A phenylalanine stands out from one strand of the target, a secreted protein from Streptomycetaceae, and offers its flat, nonpolar ring to a binder. The sequence used here may be just one domain of that protein.

Target sequence: MSAAVAGLATLAGVSVAAADDPPTTPPASAPPVAVEDYGYPQADRILTEKGIKLKKGDGHILLVDCDQTAQQIRVQTVKDDSVGRQGTYCFEALAKTGRLTLELPRVFAVEAADHPVSADLTANGETTTVNVPQGGFESVGEGTVGGARSVLVELRVTG

Starting design, a minibinder of 63 residues: NEERLREEIKIHAELFVQLSPKQRVKFLKKFLEGMDVKEVGRVLKKQQGDPFVKAVLEVFEAQ

Computed backbone of the complex, before any changes:
């Protein structure tokens, strides 16, 4: 579609020889960045029924009912019935690595199971990463001394 | 500052009651790692009705 390039040539007068990019097809736009994560299945229902917003992941970290198996990642948050938030959310890792983006306010502790875990929490516009060793327990956010109320925004299994 | 410590104790006490018995031990340990032991002892004796406070005092008194 050199016509688009011709249009580009008219626009740029030149300055854009580097233009490229959008060139040869219209909306042109084959996505230059591939995201390998997928939307978490039934996320809208889970938000309504369990009070946690699950976004995208690689399928290796699943929200599960707590205490149904021995090796669960446990995330502690402040229970709030007025918005449907539970006090504990549990996850299973299906592989040695995994990632899941989410929004869960007021998380104050994370406990790993048979794999180490990293958690990203956001407070006051700043994101902090907390690493939890295999079998470990870490206080995070408002569960730390002087810590701010924080939103858990990503959970990873890291080995 | 005693006032800040009391506020932290109150916040942590409210979180503590949501935890399972095994997690309460781990949470208490993390709380104590971040605290000035002498000041904590003084403040906690004034708040002995709270389960978290009682658990902390038991650790100090067992030493």
């Amino acid at each position: 579609m050199s016509a688009a390039v011709a249009g580009l040539a008219t626009l740029a007068g030149v300055s854009v020889a580097a233009a490229d990019d959008p060139p040869t097809t219209p909306p042109a736009s084959a996505p230059p960045v591939a995201v390998e994560d997928y939307g978490y299945p039934q996320a809208d229902r889970i938000l309504t029924e369990k009070g946690i917003k699950l976004k995208k992941g690689d399928g290796h970290i699943l929200l599960v009912d707590c205490d149904q198996t021995a090796q669960q990642i446990r995330v502690q948050t402040v229970k709030d019935d007025s918005v449907g938030r539970q006090g504990t959310y549990c996850f299973e890792a299906l592989a040695k690595t995994g990632r899941l983006t989410l929004e869960l306010p007021r998380v104050f502790a994370v406990e790993a199971a048979d794999h180490p875990v990293s958690a990203d929490l956001t407070a006051n516009g700043e994101t902090t990463t907390v690493n939890v060793p295999q079998g470990g327990f870490e206080s995070v956010g408002e569960g730390t001394v002087g810590g701010a109320r924080s939103v858990l925004v990503e959970l990873r299994v890291t080995g | 500052n005693e006032e800040r410590l009391r506020e932290e104790i109150k916040i942590h006490a409210e979180l503590f009651v949501q935890l399972s018995p095994k997690q309460r031990v781990k949470f208490l340990k993390k709380f104590l790692e971040g605290m000035d032991v002498k000041e904590v002892g003084r403040v906690l004796k004034k708040q002995q009705g709270d389960p978290f406070v009682k658990a902390v005092l038991e650790v100090f008194e067992a030493q």

That phenylalanine is the target's F108, which shares the site with F137, polar residues such as Q76, E111 and E138, and a loop running from E142 to G146. The binder faces them with helices 1 and 2. Each mutant alters the binder's working design, meaning the best version so far. All structures and binding outcomes here are computer predictions, not measurements.

## Mutant 1

Problem: What do G41R and L44A in helix 3 do together with K54R in helix 4?

Solution: The modelled interface improves, and all three mutations enter the working design. None of these positions holds a lasting contact with the target before or after, so contacts do not explain the gain. An effect on the binder's own fold is plausible, but no single mutation can take the credit.

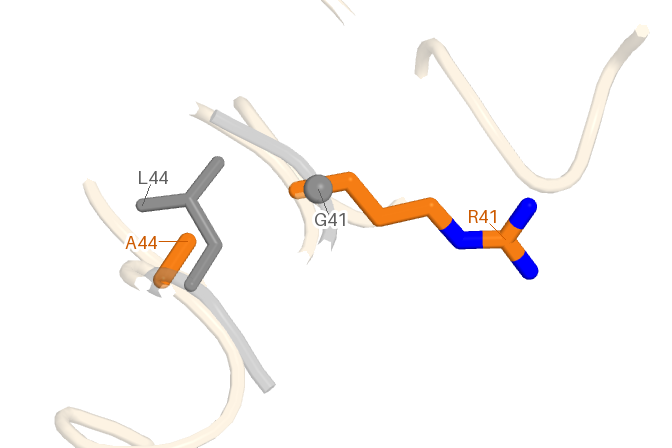
G41R and L44A are shown with old side chains in gray and new ones in orange; target residues, blue in the close-ups, are too distant to appear here. These views use one predicted model apiece and draw its polar contacts as dashes; the text counts only contacts that most of the models share.

## Mutant 2

Problem: What happens when R54K restores the original lysine in helix 4?

Solution: The mutant scores level with the working design, which keeps R54. Both side chains are positive, and neither engages the target. The earlier gain therefore probably comes from G41R, L44A or both.

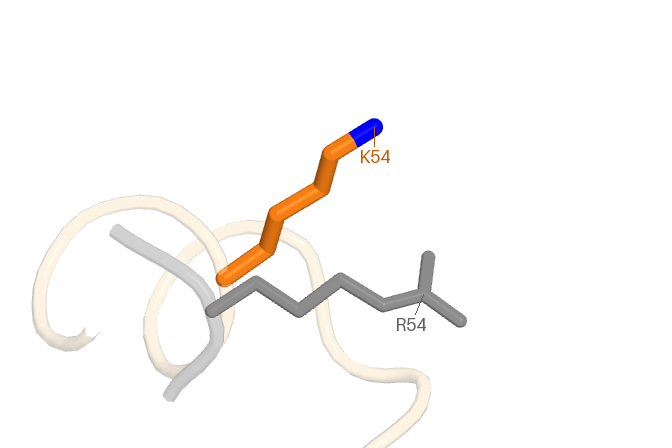
R54K is shown, with no target residue near enough to draw.

## Mutant 3

Problem: How does L19D, in the loop after helix 1, affect the design?

Solution: It is expected to reduce affinity greatly, so L19 stays. Leucine rests against the target's Q76 and F108. Aspartate hydrogen bonds to Q76 but gives up that packing, and the binder's Q23 also loses its contact with the target's F137. A small, charged group is probably a poor substitute for nonpolar cover beside an aromatic ring.

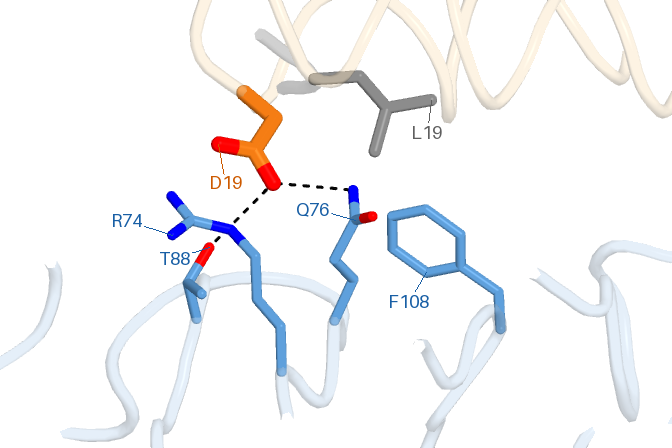
L19D is shown with the target's R74, Q76, T88 and F108.

## Mutant 4

Problem: What follows from placing arginine in helix 1 with L15R?

Solution: The modelled interface deteriorates sharply, and the mutation is dropped. Leucine lies against the target's F108 and E142. Arginine touches the target's V78 and F108 and forms a salt bridge with E142, but also approaches its positive R106. The broad, rigid guanidinium tip may fit poorly beside that like charge, though the contacts alone do not settle the cause.

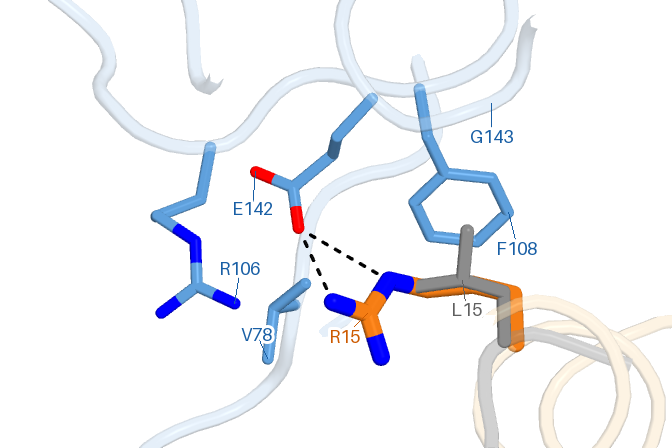
L15R appears among the target's V78, R106, F108, E142 and G143.

## Mutant 5

Problem: Does I11L, which moves a side-chain branch in helix 1, matter?

Solution: Predicted affinity is about the same, and I11 remains. Isoleucine only grazes the target's E142, while leucine makes no consistent contact. There seems to be little packing to lose here.

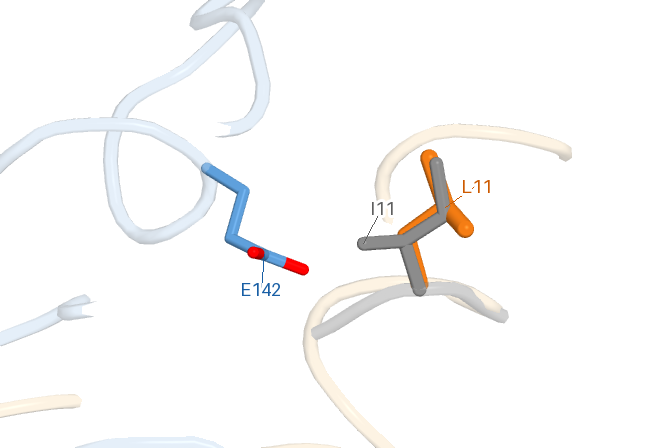
I11L is shown beside the target's E142.

## Mutant 6

Problem: What does reversing a charge in helix 3 with K46E do?

Solution: The modelled interface is essentially unchanged, so K46 stays. Neither lysine nor glutamate settles against the target, which probably explains why the sign of the charge matters so little.

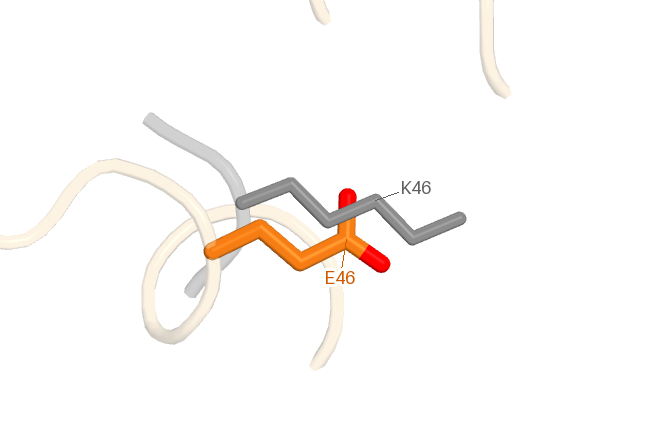
K46E is shown, with no target residue in drawing range.

## Mutant 7

Problem: How does the binder fare with E8Y in helix 1, L19F in the following loop and F31D in helix 2?

Solution: It scores far below the working design and is set aside. Beforehand, the binder's E8 and F31 both touch the target's V145, with E8 also hydrogen bonding to the backbone of G146. The binder's L19 meets the target's Q76 and F108. The mutant cannot be placed reliably, so its contacts are unknown. Trading a nonpolar ring for a charge at position 31 could be costly, but the three effects cannot be separated.

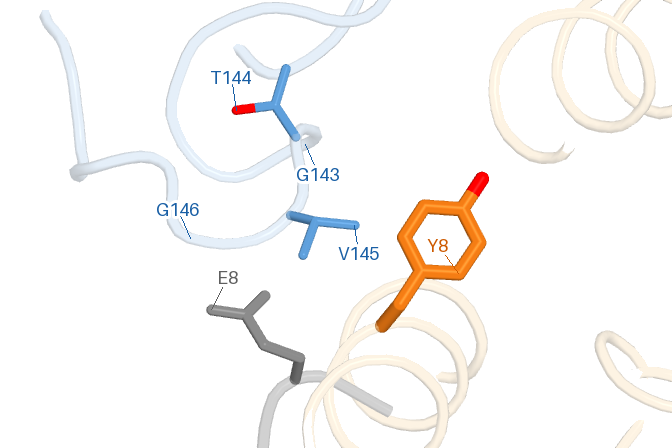
E8Y is shown with the target's G143, T144, V145 and G146.

## Mutant 8

Problem: What comes of combining E8H and L15R in helix 1 with Q23E in helix 2?

Solution: Predicted affinity falls steeply, and none is kept. No trustworthy binding arrangement emerges. In the working design, Q23 hydrogen bonds to the target's Q76 and E111; glutamate would lose the amide's donor group and bring negative charge toward E111. E8H also alters a contact with the target's V145 and G146. Still, L15R is very damaging alone, so the other mutations need not be at fault.

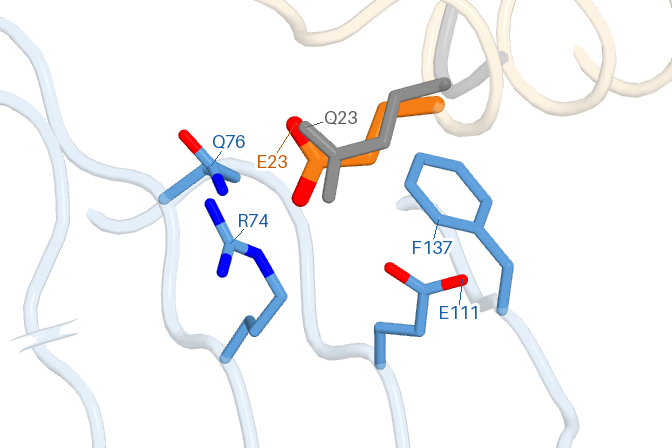
Q23E, laid onto the earlier design's pose, is shown with the target's R74, Q76, E111 and F137.

## Mutant 9

Problem: What is the effect of E8Q and I11E in helix 1 together with A44L in helix 3?

Solution: The modelled interface deteriorates, and the working design stands. The binder's Q8 only brushes the target's V145 and G146, losing the packing and backbone hydrogen bond that E8 makes. Its E11 and L44 have no stable partner on the target. The looser hold on the loop may explain the loss, but so may undoing L44A or adding an acid near the target's E142.

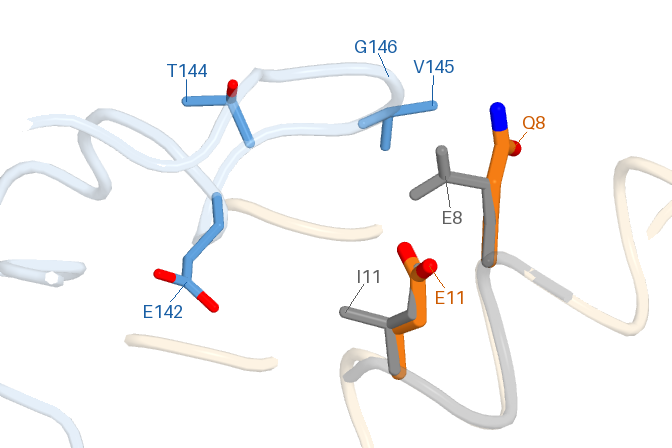
E8Q and I11E appear with the target's E142, T144, V145 and G146.

## Mutant 10

Problem: What happens when F31Y adds a hydroxyl to a ring in helix 2?

Solution: The mutation is expected to reduce affinity substantially, so F31 is retained. Both rings sit against the target's V145, and the contacts do not account for the difference. One possibility is that the hydroxyl lands in a snug, nonpolar space with no hydrogen-bond partner.

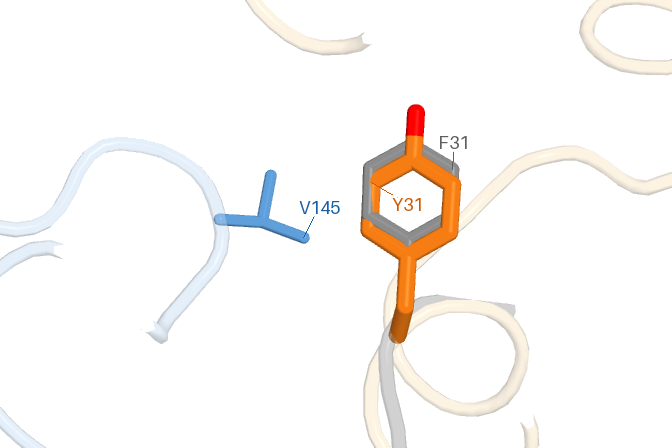
F31Y is shown beside the target's V145.

## Mutant 11

Problem: How do the aromatic mutations Q18Y in helix 1 and K26Y and K30F in helix 2 perform together?

Solution: The mutant scores far below the working design and is discarded. The binder's Q18 normally hydrogen bonds to the target's backbone at T77 and K79, while its K26 and K30 form salt bridges with the target's E111 and E138, respectively. The mutant's position on the target is uncertain. Uncharged rings cannot reproduce those salt bridges, a likely contributor, although no mutation is isolated.

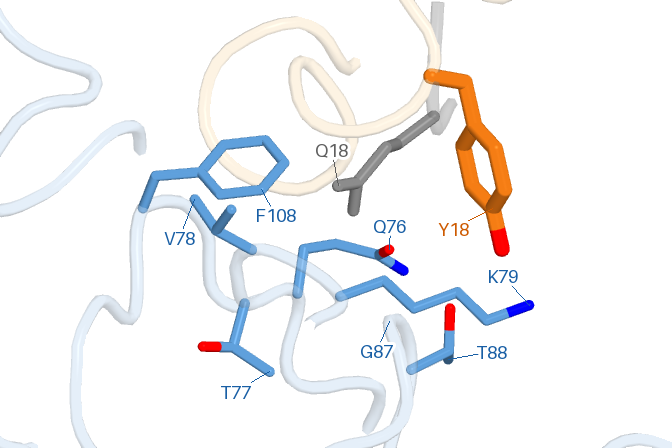
Q18Y, laid onto the earlier design's pose, is shown with the target's Q76, T77, V78, K79, G87, T88 and F108.

## Mutant 12

Problem: Where do Q18K in helix 1, F27M in helix 2 and V56L in helix 4 leave the design?

Solution: The modelled interface deteriorates severely, and all three are dropped. No dependable complex is predicted, leaving only the old contacts as clues. Q18K removes the amide that bonds to the target's backbone, and F27M removes a ring nestled against the target's F108, F137 and G143. Either could matter, as could an indirect effect from binder position 56, where valine has no regular target contact.

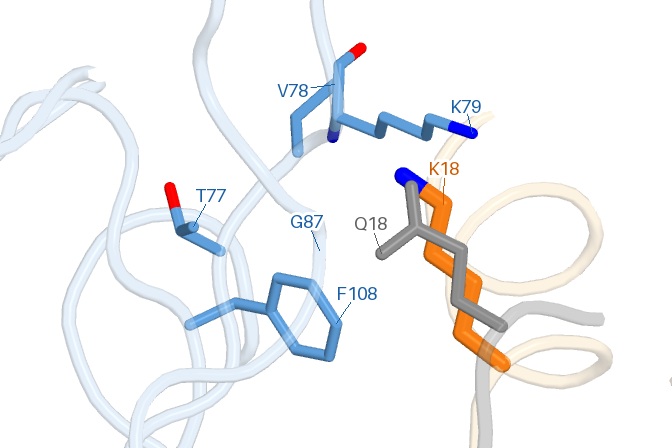
Q18K is shown with the target's T77, V78, K79, G87 and F108.

## Mutant 13

Problem: What does shortening a helix 2 side chain with L28A do?

Solution: It is expected to enhance affinity, and A28 joins the working design. Neither leucine nor alanine makes sustained contact with the target, so the cause appears indirect. A smaller residue next to the binder's F27 may let the helix settle more favorably.

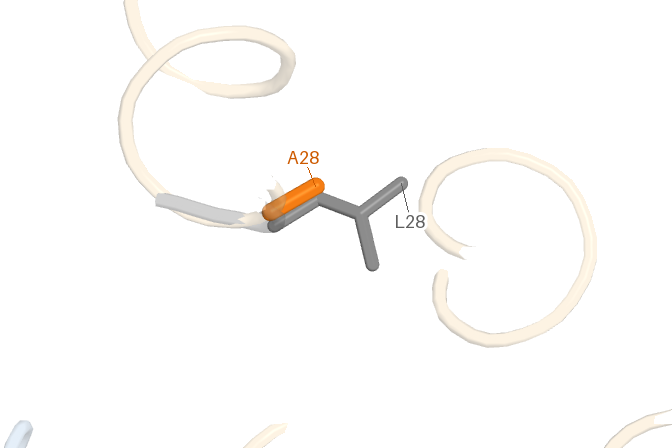
L28A is shown, with no target residue close enough to include.

## Mutant 14

Problem: Does K46E in helix 3 behave differently now that the binder carries A28?

Solution: It again scores about the same as the working design and is not adopted. The position still lacks any persistent target contact and seems to accept either charge.

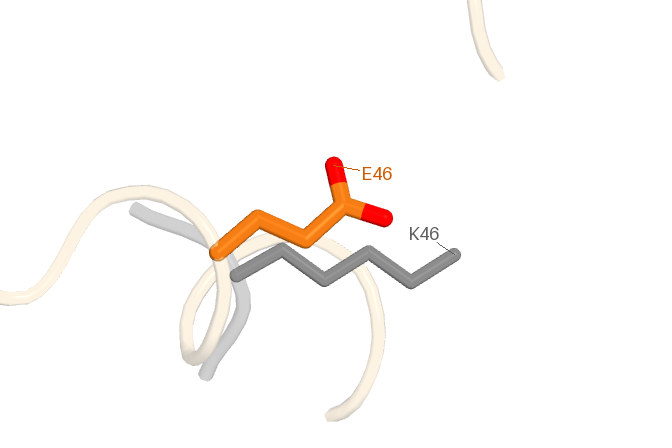
K46E appears without target residues, as none lies close enough.

## Mutant 15

Problem: How does the design respond to F60L in helix 4?

Solution: The mutant scores above the working design and replaces it. Neither residue engages the target, so the contacts offer no explanation. Leucine keeps the position nonpolar with less bulk, which might suit the packing between the binder's helices.

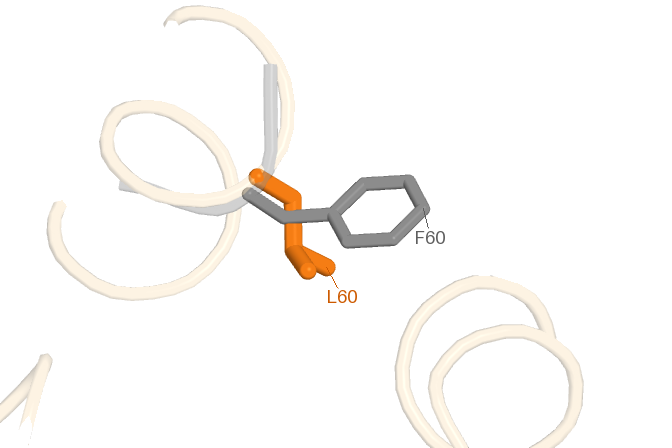
F60L is shown, with the target too distant to draw.

## Mutant 16

Problem: What happens when L15K puts lysine into helix 1?

Solution: Predicted affinity holds roughly steady, and L15 stays. Lysine preserves leucine's packing against the target's F108 and E142, reaches V78 and adds a salt bridge to E142. It also nears the target's positive R106, and the binder's F27 loses touch with the target's G143, so gains and losses may cancel. Its slimmer tip perhaps fits where arginine's does not, although L15R is judged on an earlier working design.

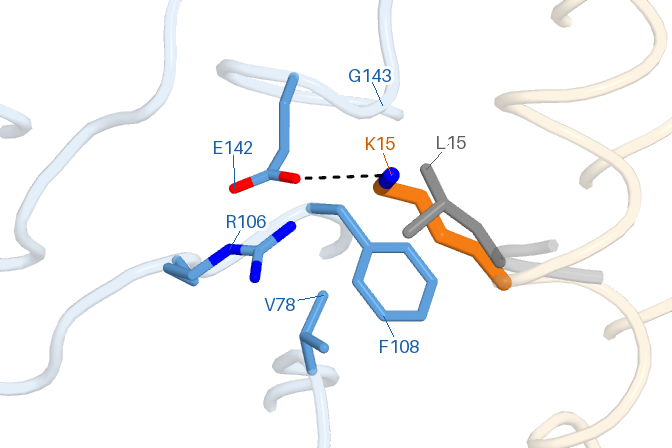
L15K appears among the target's V78, R106, F108, E142 and G143.

## Mutant 17

Problem: What does lysine do one turn earlier in helix 1, as I11K?

Solution: The mutant scores on a par with the working design and is not carried forward. Where isoleucine just skims the target's E142, lysine hydrogen bonds to the target's backbone at E142, T144 and G147. These bonds may only repay the cost of immobilizing a flexible side chain and displacing water.

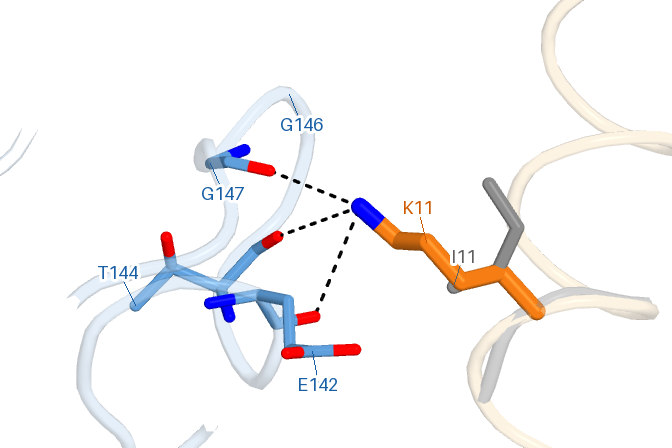
I11K is shown with the target's E142, T144, G146 and G147.

## Mutant 18

Problem: What results from L19F in the loop combined with F27W and K30L in helix 2?

Solution: A large drop in affinity is predicted, and the mutations are rejected. The bigger rings keep the old partners, with the binder's F19 also reaching the target's A109 and F137, and its W27 the target's S139. The binder's L30 still touches the target's F137 and E138 but cannot form the salt bridge.

Contacts shift along helix 1 too: its Q18 gains packing with the target's F108, its H12 loses packing with the target's G143 and V145, and its L15 leaves the target's E142. Extra bulk may lever this helix away from the target's loop, though the lost salt bridge could also be responsible.

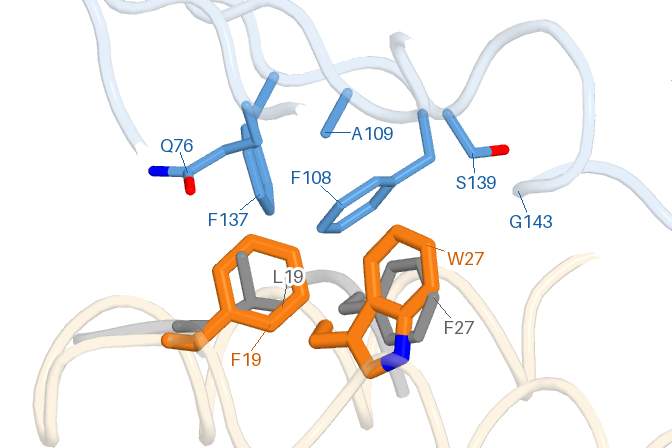
F27W and L19F are shown with the target's Q76, F108, A109, F137, S139 and G143.

## Mutant 19

Problem: What does R4F, near the start of helix 1, change?

Solution: Expected affinity hardly moves, so R4 remains. Arginine has no settled target contact, whereas phenylalanine leans on the target's V145. The binder's E8, H12, F31 and M35 already meet that valine, so further cover may add little.

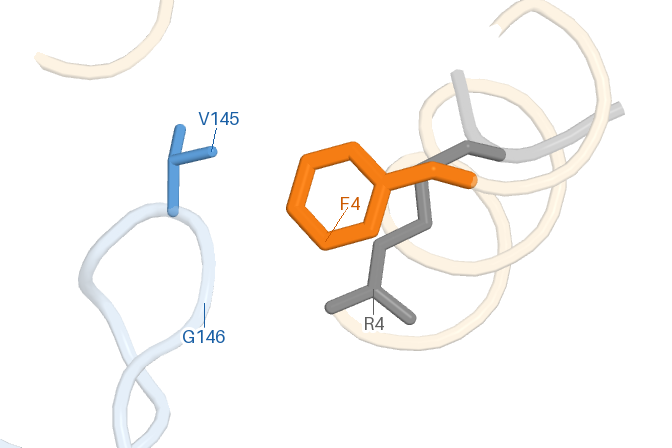
R4F is shown with the target's V145 and G146.

## The resulting design

The best design overall carries L28A, G41R, L44A, K54R and F60L. It scores far above the start, and its interface is predicted with confidence.

Final sequence: NEERLREEIKIHAELFVQLSPKQRVKFAKKFLEGMDVKEVRRVAKKQQGDPFVRAVLEVLEAQ

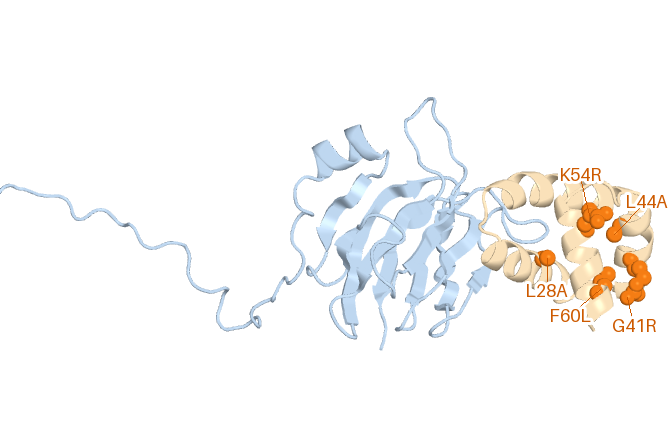
The whole final complex is shown with the target in pale blue, the binder in pale orange and the side chains that differ from the start as orange spheres.

## What does this target want from a binder?

The predictions favor a nonpolar center of moderate size. The binder's L15, L19 and F27 cover the target's F108, with F27 also reaching F137, while the binder's F31 and M35 meet the target's V145. Lysine is tolerated at binder position 15. The clearest things to avoid, each shown by a single mutation, are arginine at 15, aspartate at 19 and tyrosine at 31.

Around that center, the favored designs keep matched polar groups. The binder's E8, H12 and Q18 hydrogen bond to the target's backbone, its Q23 bonds to the target's Q76 and E111, and its K26 and K30 pair with the target's E111 and E138. Combinations that replace these residues or enlarge the central side chains fare poorly, although individual contributions remain unresolved and H12 and M35 are never varied.

Extra contacts from binder positions 4 and 11 bring no predicted benefit. The gains come from positions without steady target contact, and each improving mutant includes a smaller nonpolar side chain, at 44, 28 or 60. The predictions thus favor preserving the binding face while adjusting the helices that support it.